Student: The target is a bacterial ArsR family transcriptional regulator: MEHKNATHALAALGHATRLSIFRLLVQAGSGGKLAGDIAQSLSLPGATLSFHLKELLAAGLITAEQRGRTICYRAEFEAMSSLVAYLTENCCADEQACERPAGC
The starting minibinder is: SSDEDEEIKKEADRIFEEVEKNPKGKKKAIKVKKYLKKNFPDLAPAAYLAIATFMYIEAKKQQ

In silico complex, binder last:
């Protein structure tokens, strides 16, 4: 994952409503949730939900699958796994001293 | 508001503590928190909590 993609994902998650949507979808796992179920669970107007889902889609944090007259949304676990890997692989990038056991 | 941000941060910290009970998750959680504190000091609390939540769910699936 590129740094630019990581910062985009963090920005998309930096909103209380998008946090609520994302947590709901992560907990649902591979089954996902229908748009109507998300709106009902979070007591969100449809237009508000649609706006925030678009932001999460653009960041690659969720996927959408059309099922007839509704859309099923899922958390993109590979995107979040890549973000976490990015964060862990770069934890010591500036801390070359982390690999020096003492004295620095 | 600062009160809502503080509550979100406290919940994220509680969730990271749960991740850290899993030996495989502990090292990853420490690295993630350290990196975020150093490189994203102004990270929105919502983003911090989202990461904590994902790592918790992922860790539970691997138990």
């Amino acid at each position: 994952m590129e740094h630019k993609n990581a910062t985009h994902a963090l920005a998309a998650l930096g909103h209380a409503t998008r946090l609520s949507i994302f947590r709901l979808l992560v907990q649902a796992g591979s089954g996902g949730k229908l748009a109507g179920d998300i709106a009902q669970s979070l007591s969100l107007p449809g237009a508000t939900l649609s706006f925030h889902l678009k932001e999460l889609l653009a960041a690659g944090l969720i996927t959408a699958e059309q099922r007839g007259r509704t859309i099923c949304y899922r958390a993109e676990f590979e995107a979040m796994s890549s973000l976490v890997a990015y964060l862990t692989e770069n934890c010591c990038a500036d801390e070359q001293a982390c690999e020096r056991p003492a004295g620095c | 508001s600062s009160d809502e941000d503080e509550e979100i941060k406290k919940e994220a910290d509680r969730i990271f503590e749960e991740v850290e009970k899993n030996p495989k998750g502990k090292k990853k959680a420490i690295k993630v928190k350290k990196y975020l504190k150093k490189n994203f000091p102004d990270l929105a609390p919502a983003a911090y909590l989202a990461i904590a939540t994902f790592m918790y769910i992922e860790a539970k699936k691997q138990q």

Tutor: Every structure and binding outcome here comes from computation, not experiment.

Student: What happens with serine in place of the binder's Phe40?

Tutor: It is predicted to diminish binding. From a binder loop, Phe40 rests against target Thr7 and Leu10, whereas serine only grazes Leu10, so the ring probably supplies useful nonpolar cover. Binder Lys34 also loses its salt bridge to target Glu95.

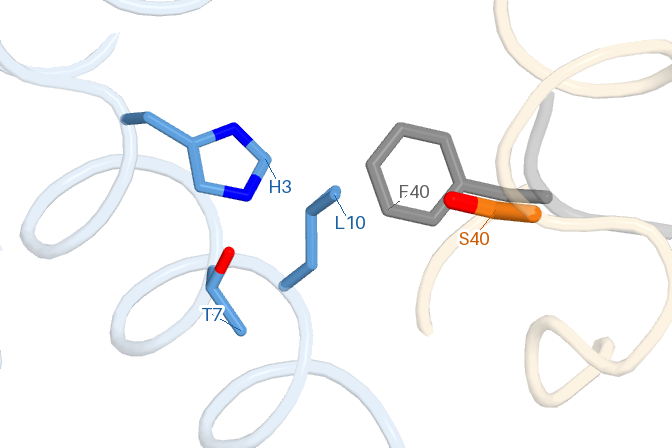
Serine (orange) in place of Phe40 (gray), with target His3, Thr7 and Leu10 in blue. In every panel, a dashed line is a polar contact in that particular model; the discussion ignores those that don't recur across predictions.

Student: What about tryptophan in place of Phe40, glycine in place of Ala44, and valine in place of both Ala50 and Lys61?

Tutor: That candidate comes out far behind in the prediction, with no reliable binding mode. Originally, binder Ala44 and Ala50 meet target Gly14 and Leu13, respectively, while Lys61 hardly participates. Extra bulk at 40 or 50 might crowd the interface, but no substitution can be singled out.

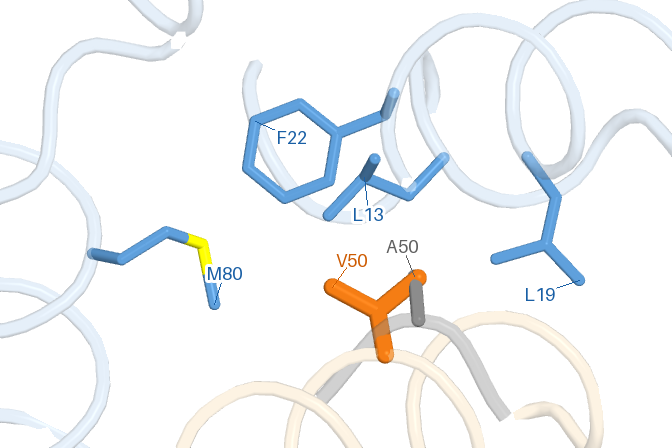
Valine in place of Ala50, near target Leu13, Leu19, Phe22 and Met80.

Student: And histidine in place of Lys28, tyrosine in place of Leu43, isoleucine in place of Ala46 and valine in place of Glu58?

Tutor: Together they are computed to be highly unfavorable, leaving the binder's placement uncertain. Binder Lys28 originally contacts target Val84 and Thr88, Leu43 covers target Leu10, and Ala46 nestles against target Gly14, His15 and Leu19. Isoleucine may overfill that niche, though its effect is not isolated.

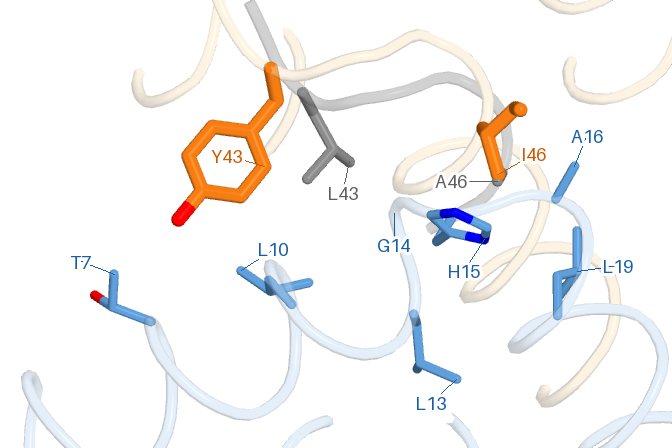
Isoleucine in place of Ala46 and tyrosine in place of Leu43, near target Leu10, Gly14 and Leu19.

Student: How does glutamate in place of Val32 fare?

Tutor: It is predicted to diminish binding sharply, and no convincing complex emerges. This valine, on the binder's second helix, touches target Leu87. Burying a charge against that leucine is probably costly.

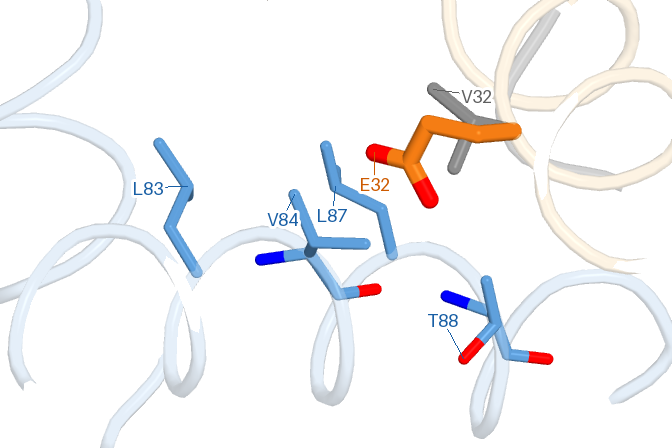
Glutamate in place of Val32, overlaid on the earlier pose near target Val84, Leu87 and Thr88.

Student: Serine in place of Phe54?

Tutor: That is predicted to be severely deleterious. From the binder's third helix, Phe54 spans target Val26, Phe77, Met80, Ser81 and Val84. A small polar residue presumably cannot fill this largely hydrophobic patch, and the candidate has no dependable docking position.

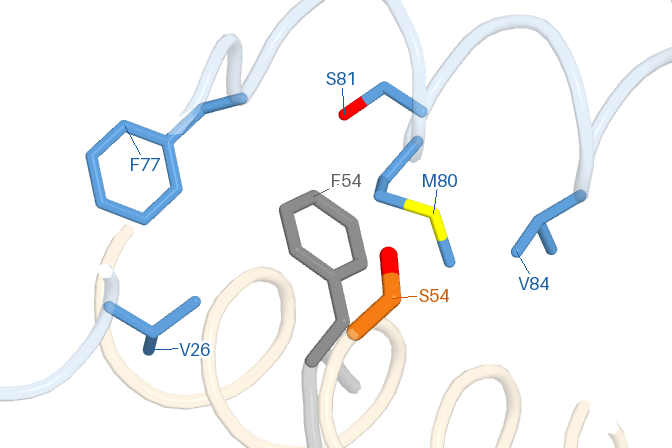
Serine in place of Phe54, near target Val26, Phe77, Met80 and Val84.

Student: Suppose we combine glutamate in place of Lys34, leucine in place of Tyr35, proline in place of Leu36 and glutamate in place of Met55?

Tutor: The combination comes out far behind in the prediction, without a trustworthy bound structure. Charge reversal at 34 could repel target Glu95, proline could disrupt the helix that presents Tyr35 and Leu36 to target Leu87, and Glu55 would put charge beside target Val84. Any of these might contribute.

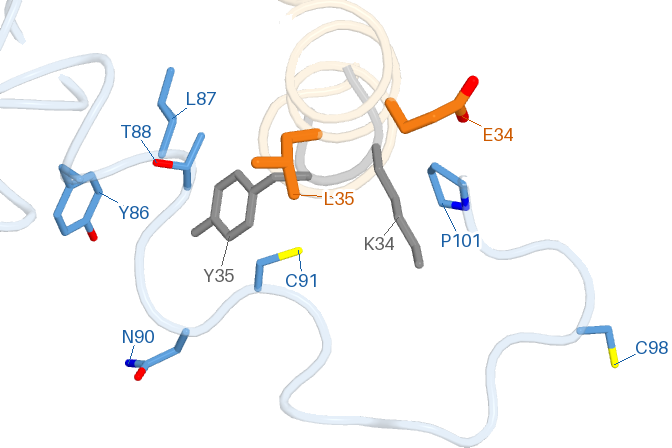
Leucine in place of Tyr35 and glutamate in place of Lys34, near target Tyr86, Leu87 and Cys91.

Student: What does glycine in place of Phe54 do?

Tutor: It is computed to be strongly unfavorable, with no reliable placement. Glycine offers no side chain to the patch around target Met80, and may also loosen the binder's helix.

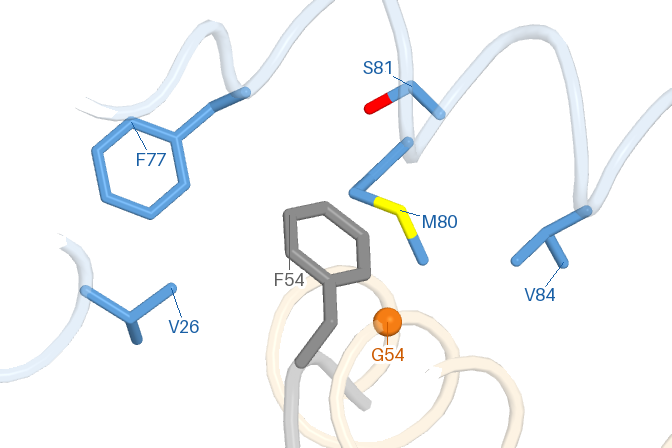
Glycine in place of Phe54, near target Val26, Phe77, Met80 and Val84.

Student: And leucine in place of Phe54?

Tutor: Leucine is predicted to diminish binding, though less than serine or glycine. It reaches target Phe22 and Met80 but gives up the ring's other contacts. Binder Ile51 gains target Leu87, while binder Lys28, Lys31 and Lys34 lose contacts. Hydrophobicity seems to help here, and a broad aromatic ring more so.

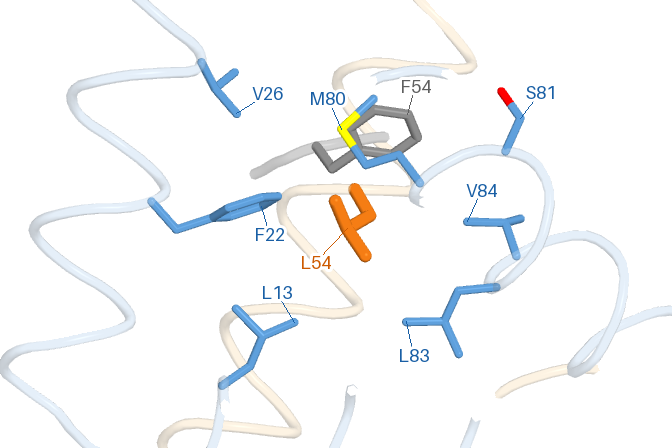
Leucine in place of Phe54, near target Phe22, Val26, Met80 and Val84.

Student: How about methionine in place of Glu58?

Tutor: This substitution is predicted to boost binding, and the candidate replaces the starting design as the current lead. Glutamate, on the third helix, merely brushes target Ser81; methionine lies against target Phe77, plausibly extending the hydrophobic contact beside binder Phe54.

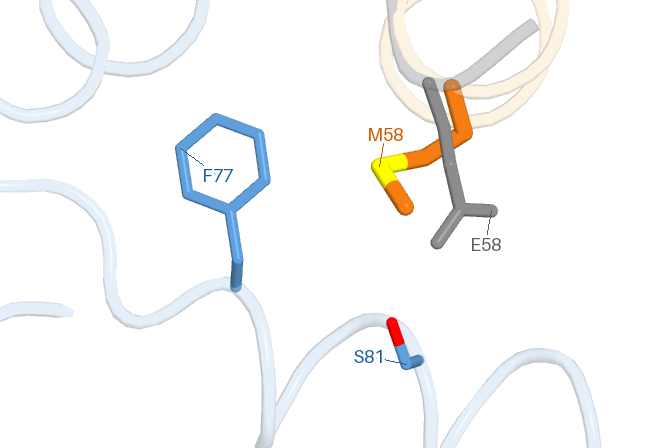
Methionine in place of Glu58, near target Phe77 and Ser81.

Student: What follows from serine in place of Tyr35?

Tutor: It comes out ahead in the prediction and joins Met58 in the current lead. Tyrosine hydrogen-bonds to target Tyr86 and contacts target Leu87, Asn90 and Cys91. Serine still touches Leu87 and Cys91, and hydrogen-bonds to the Leu87 backbone. Binder Asn39 now bonds to the target's Asn90 backbone, and binder Phe40 gains target His3 and Tyr86 while losing Thr7. Although binder Lys28 and Ile51 also shed contacts, the smaller residue may let the helix settle closer.

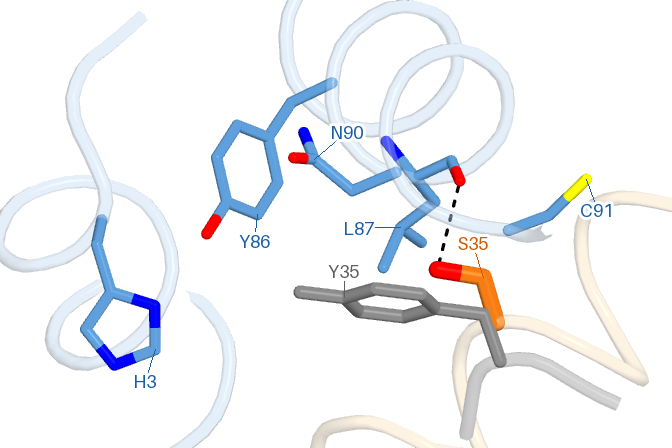
Serine in place of Tyr35, near target Tyr86, Leu87, Asn90 and Cys91.

Student: Phenylalanine in place of Tyr48?

Tutor: It is predicted to be neutral and is not kept. Neither ring steadily contacts the target from this third-helix position. Binder Glu11 regains a salt bridge to target Arg23, and Ile51 regains target Leu10, without evident benefit.

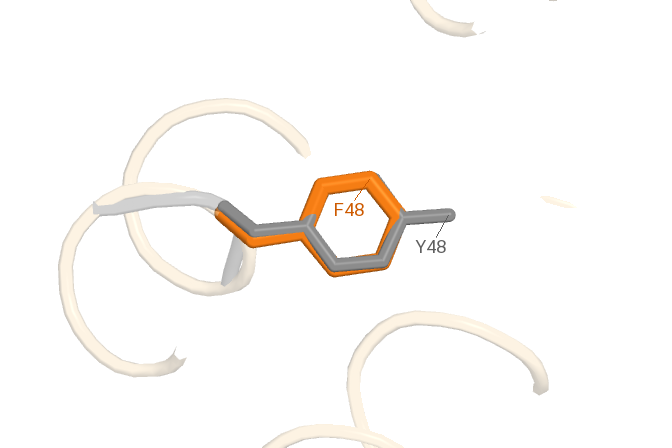
Phenylalanine in place of Tyr48, with no target residue nearby.

Student: And lysine in place of Glu6?

Tutor: The prediction comes out about level, so the current lead stands. Neither first-helix side chain has a lasting target contact, which probably explains why charge reversal is tolerated.

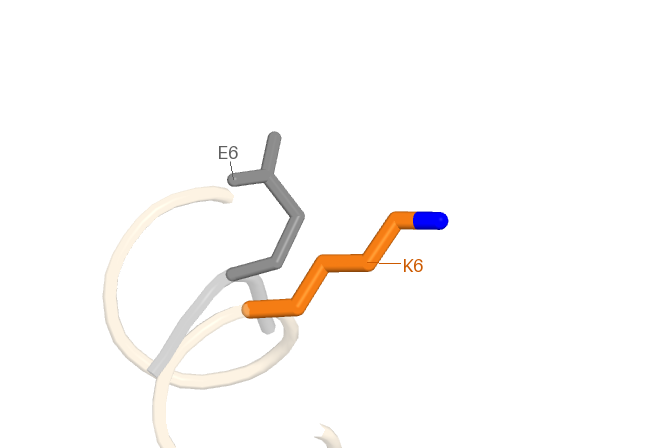
Lysine in place of Glu6, with no target residue close enough to show.

Student: What does lysine in place of Ala50 do?

Tutor: It is computed to be very unfavorable, with no credible complex, and is not kept. Alanine on the binder's third helix sits against target Leu13, where a long, charged side chain probably cannot fit.

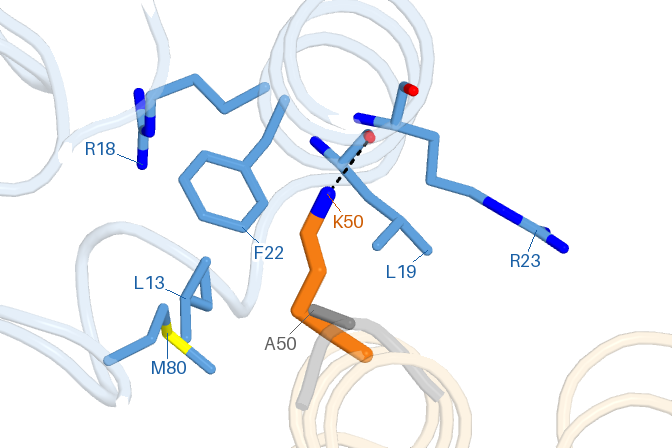
Lysine in place of Ala50, near target Leu13, Leu19, Phe22 and Arg23.

Student: What about isoleucine in place of Val19, alanine in place of Lys28, and valine in place of both Ile51 and Ile57?

Tutor: The set is predicted to be beneficial, and all four enter the current lead. Binder Val57 keeps target Val26 and trades Gln27 for Phe77, while binder Phe40 recovers target Thr7. Position 28 gives up target Val84, position 51 still only skims the target, and position 19 makes no steady contact. These shifts do not reveal which substitution matters.

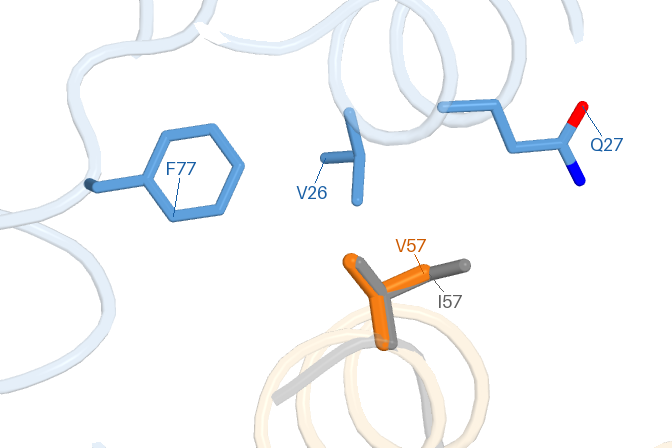
Valine in place of Ile57, near target Val26, Gln27 and Phe77.

Student: How do methionine in place of Ser35, threonine in place of both Asn39 and Ala44, and asparagine in place of Ala46 fare?

Tutor: They are predicted to be deleterious and are dropped. Binder Met35 touches target Leu87, Asn90 and Cys91, but positions 35 and 39 lose their hydrogen bonds to the target backbone. Binder Thr44 and Asn46 retain target Gly14, though Asn46 loses His15. The missing bonds are a plausible cause, but are not isolated.

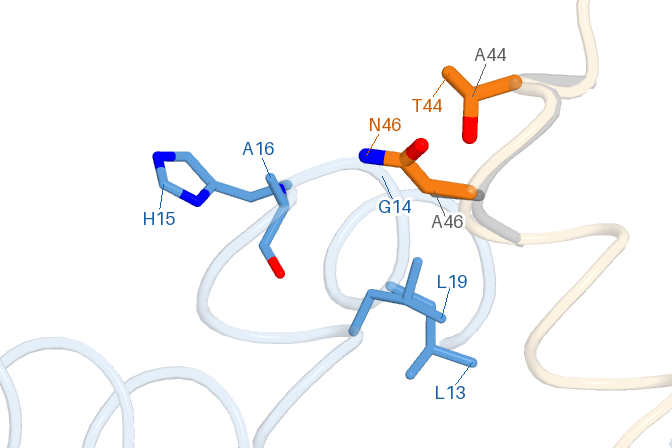
Asparagine in place of Ala46 and threonine in place of Ala44, near target Gly14, His15 and Leu19.

Student: And tryptophan in place of Lys34, isoleucine in place of both Ser35 and Ala46, and threonine in place of Met55?

Tutor: This candidate falls far behind in the prediction and cannot be reliably placed. Isoleucine lacks serine's hydroxyl for bonding to target Leu87, Ile46 may crowd target Gly14, and Thr55 may fall short of target Val84. Their separate effects are unknown.

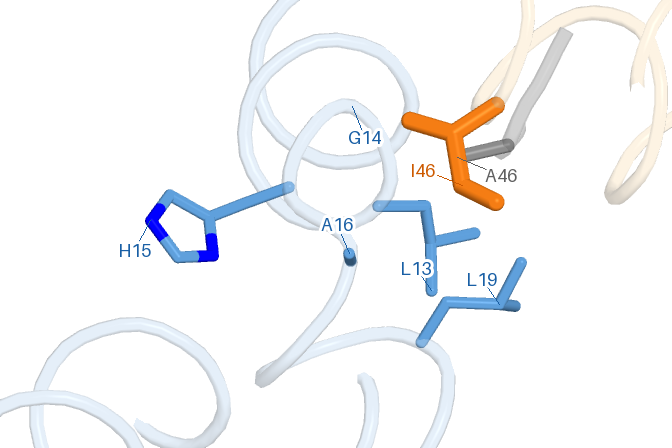
Isoleucine in place of Ala46, near target Gly14, His15 and Leu19.

Student: Which design is best overall?

Tutor: The one carrying Ile19, Ala28, Ser35, Val51, Val57 and Met58, which comes out far ahead of the start in the prediction: SSDEDEEIKKEADRIFEEIEKNPKGKKAAIKVKKSLKKNFPDLAPAAYLAVATFMYVMAKKQQ

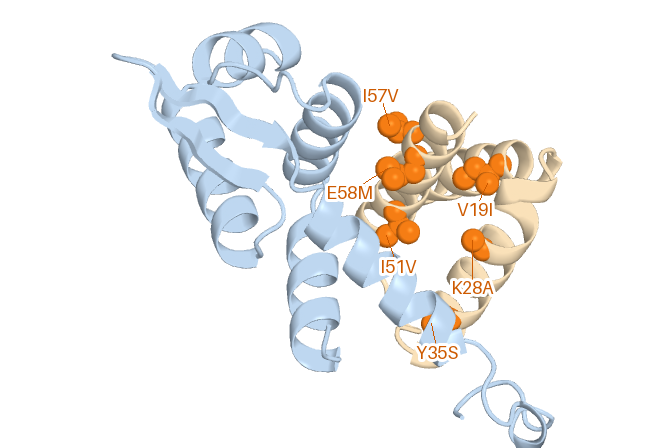
The final complex, with the target pale blue, the binder pale orange and substituted side chains as orange spheres.

Student: What does this target want from a binder?

Tutor: The predictions favor phenylalanine at binder positions 40 and 54, facing the patches around target Leu10 and Met80. They favor nonpolar support from binder Val32 against target Leu87 and from Met58 against target Phe77, with binder Ser35 and Asn39 hydrogen-bonding to the target backbone. Alanine suits binder position 50 and, less certainly, 46. The predictions disfavor shrinking either phenylalanine or putting glutamate at 32 or lysine at 50.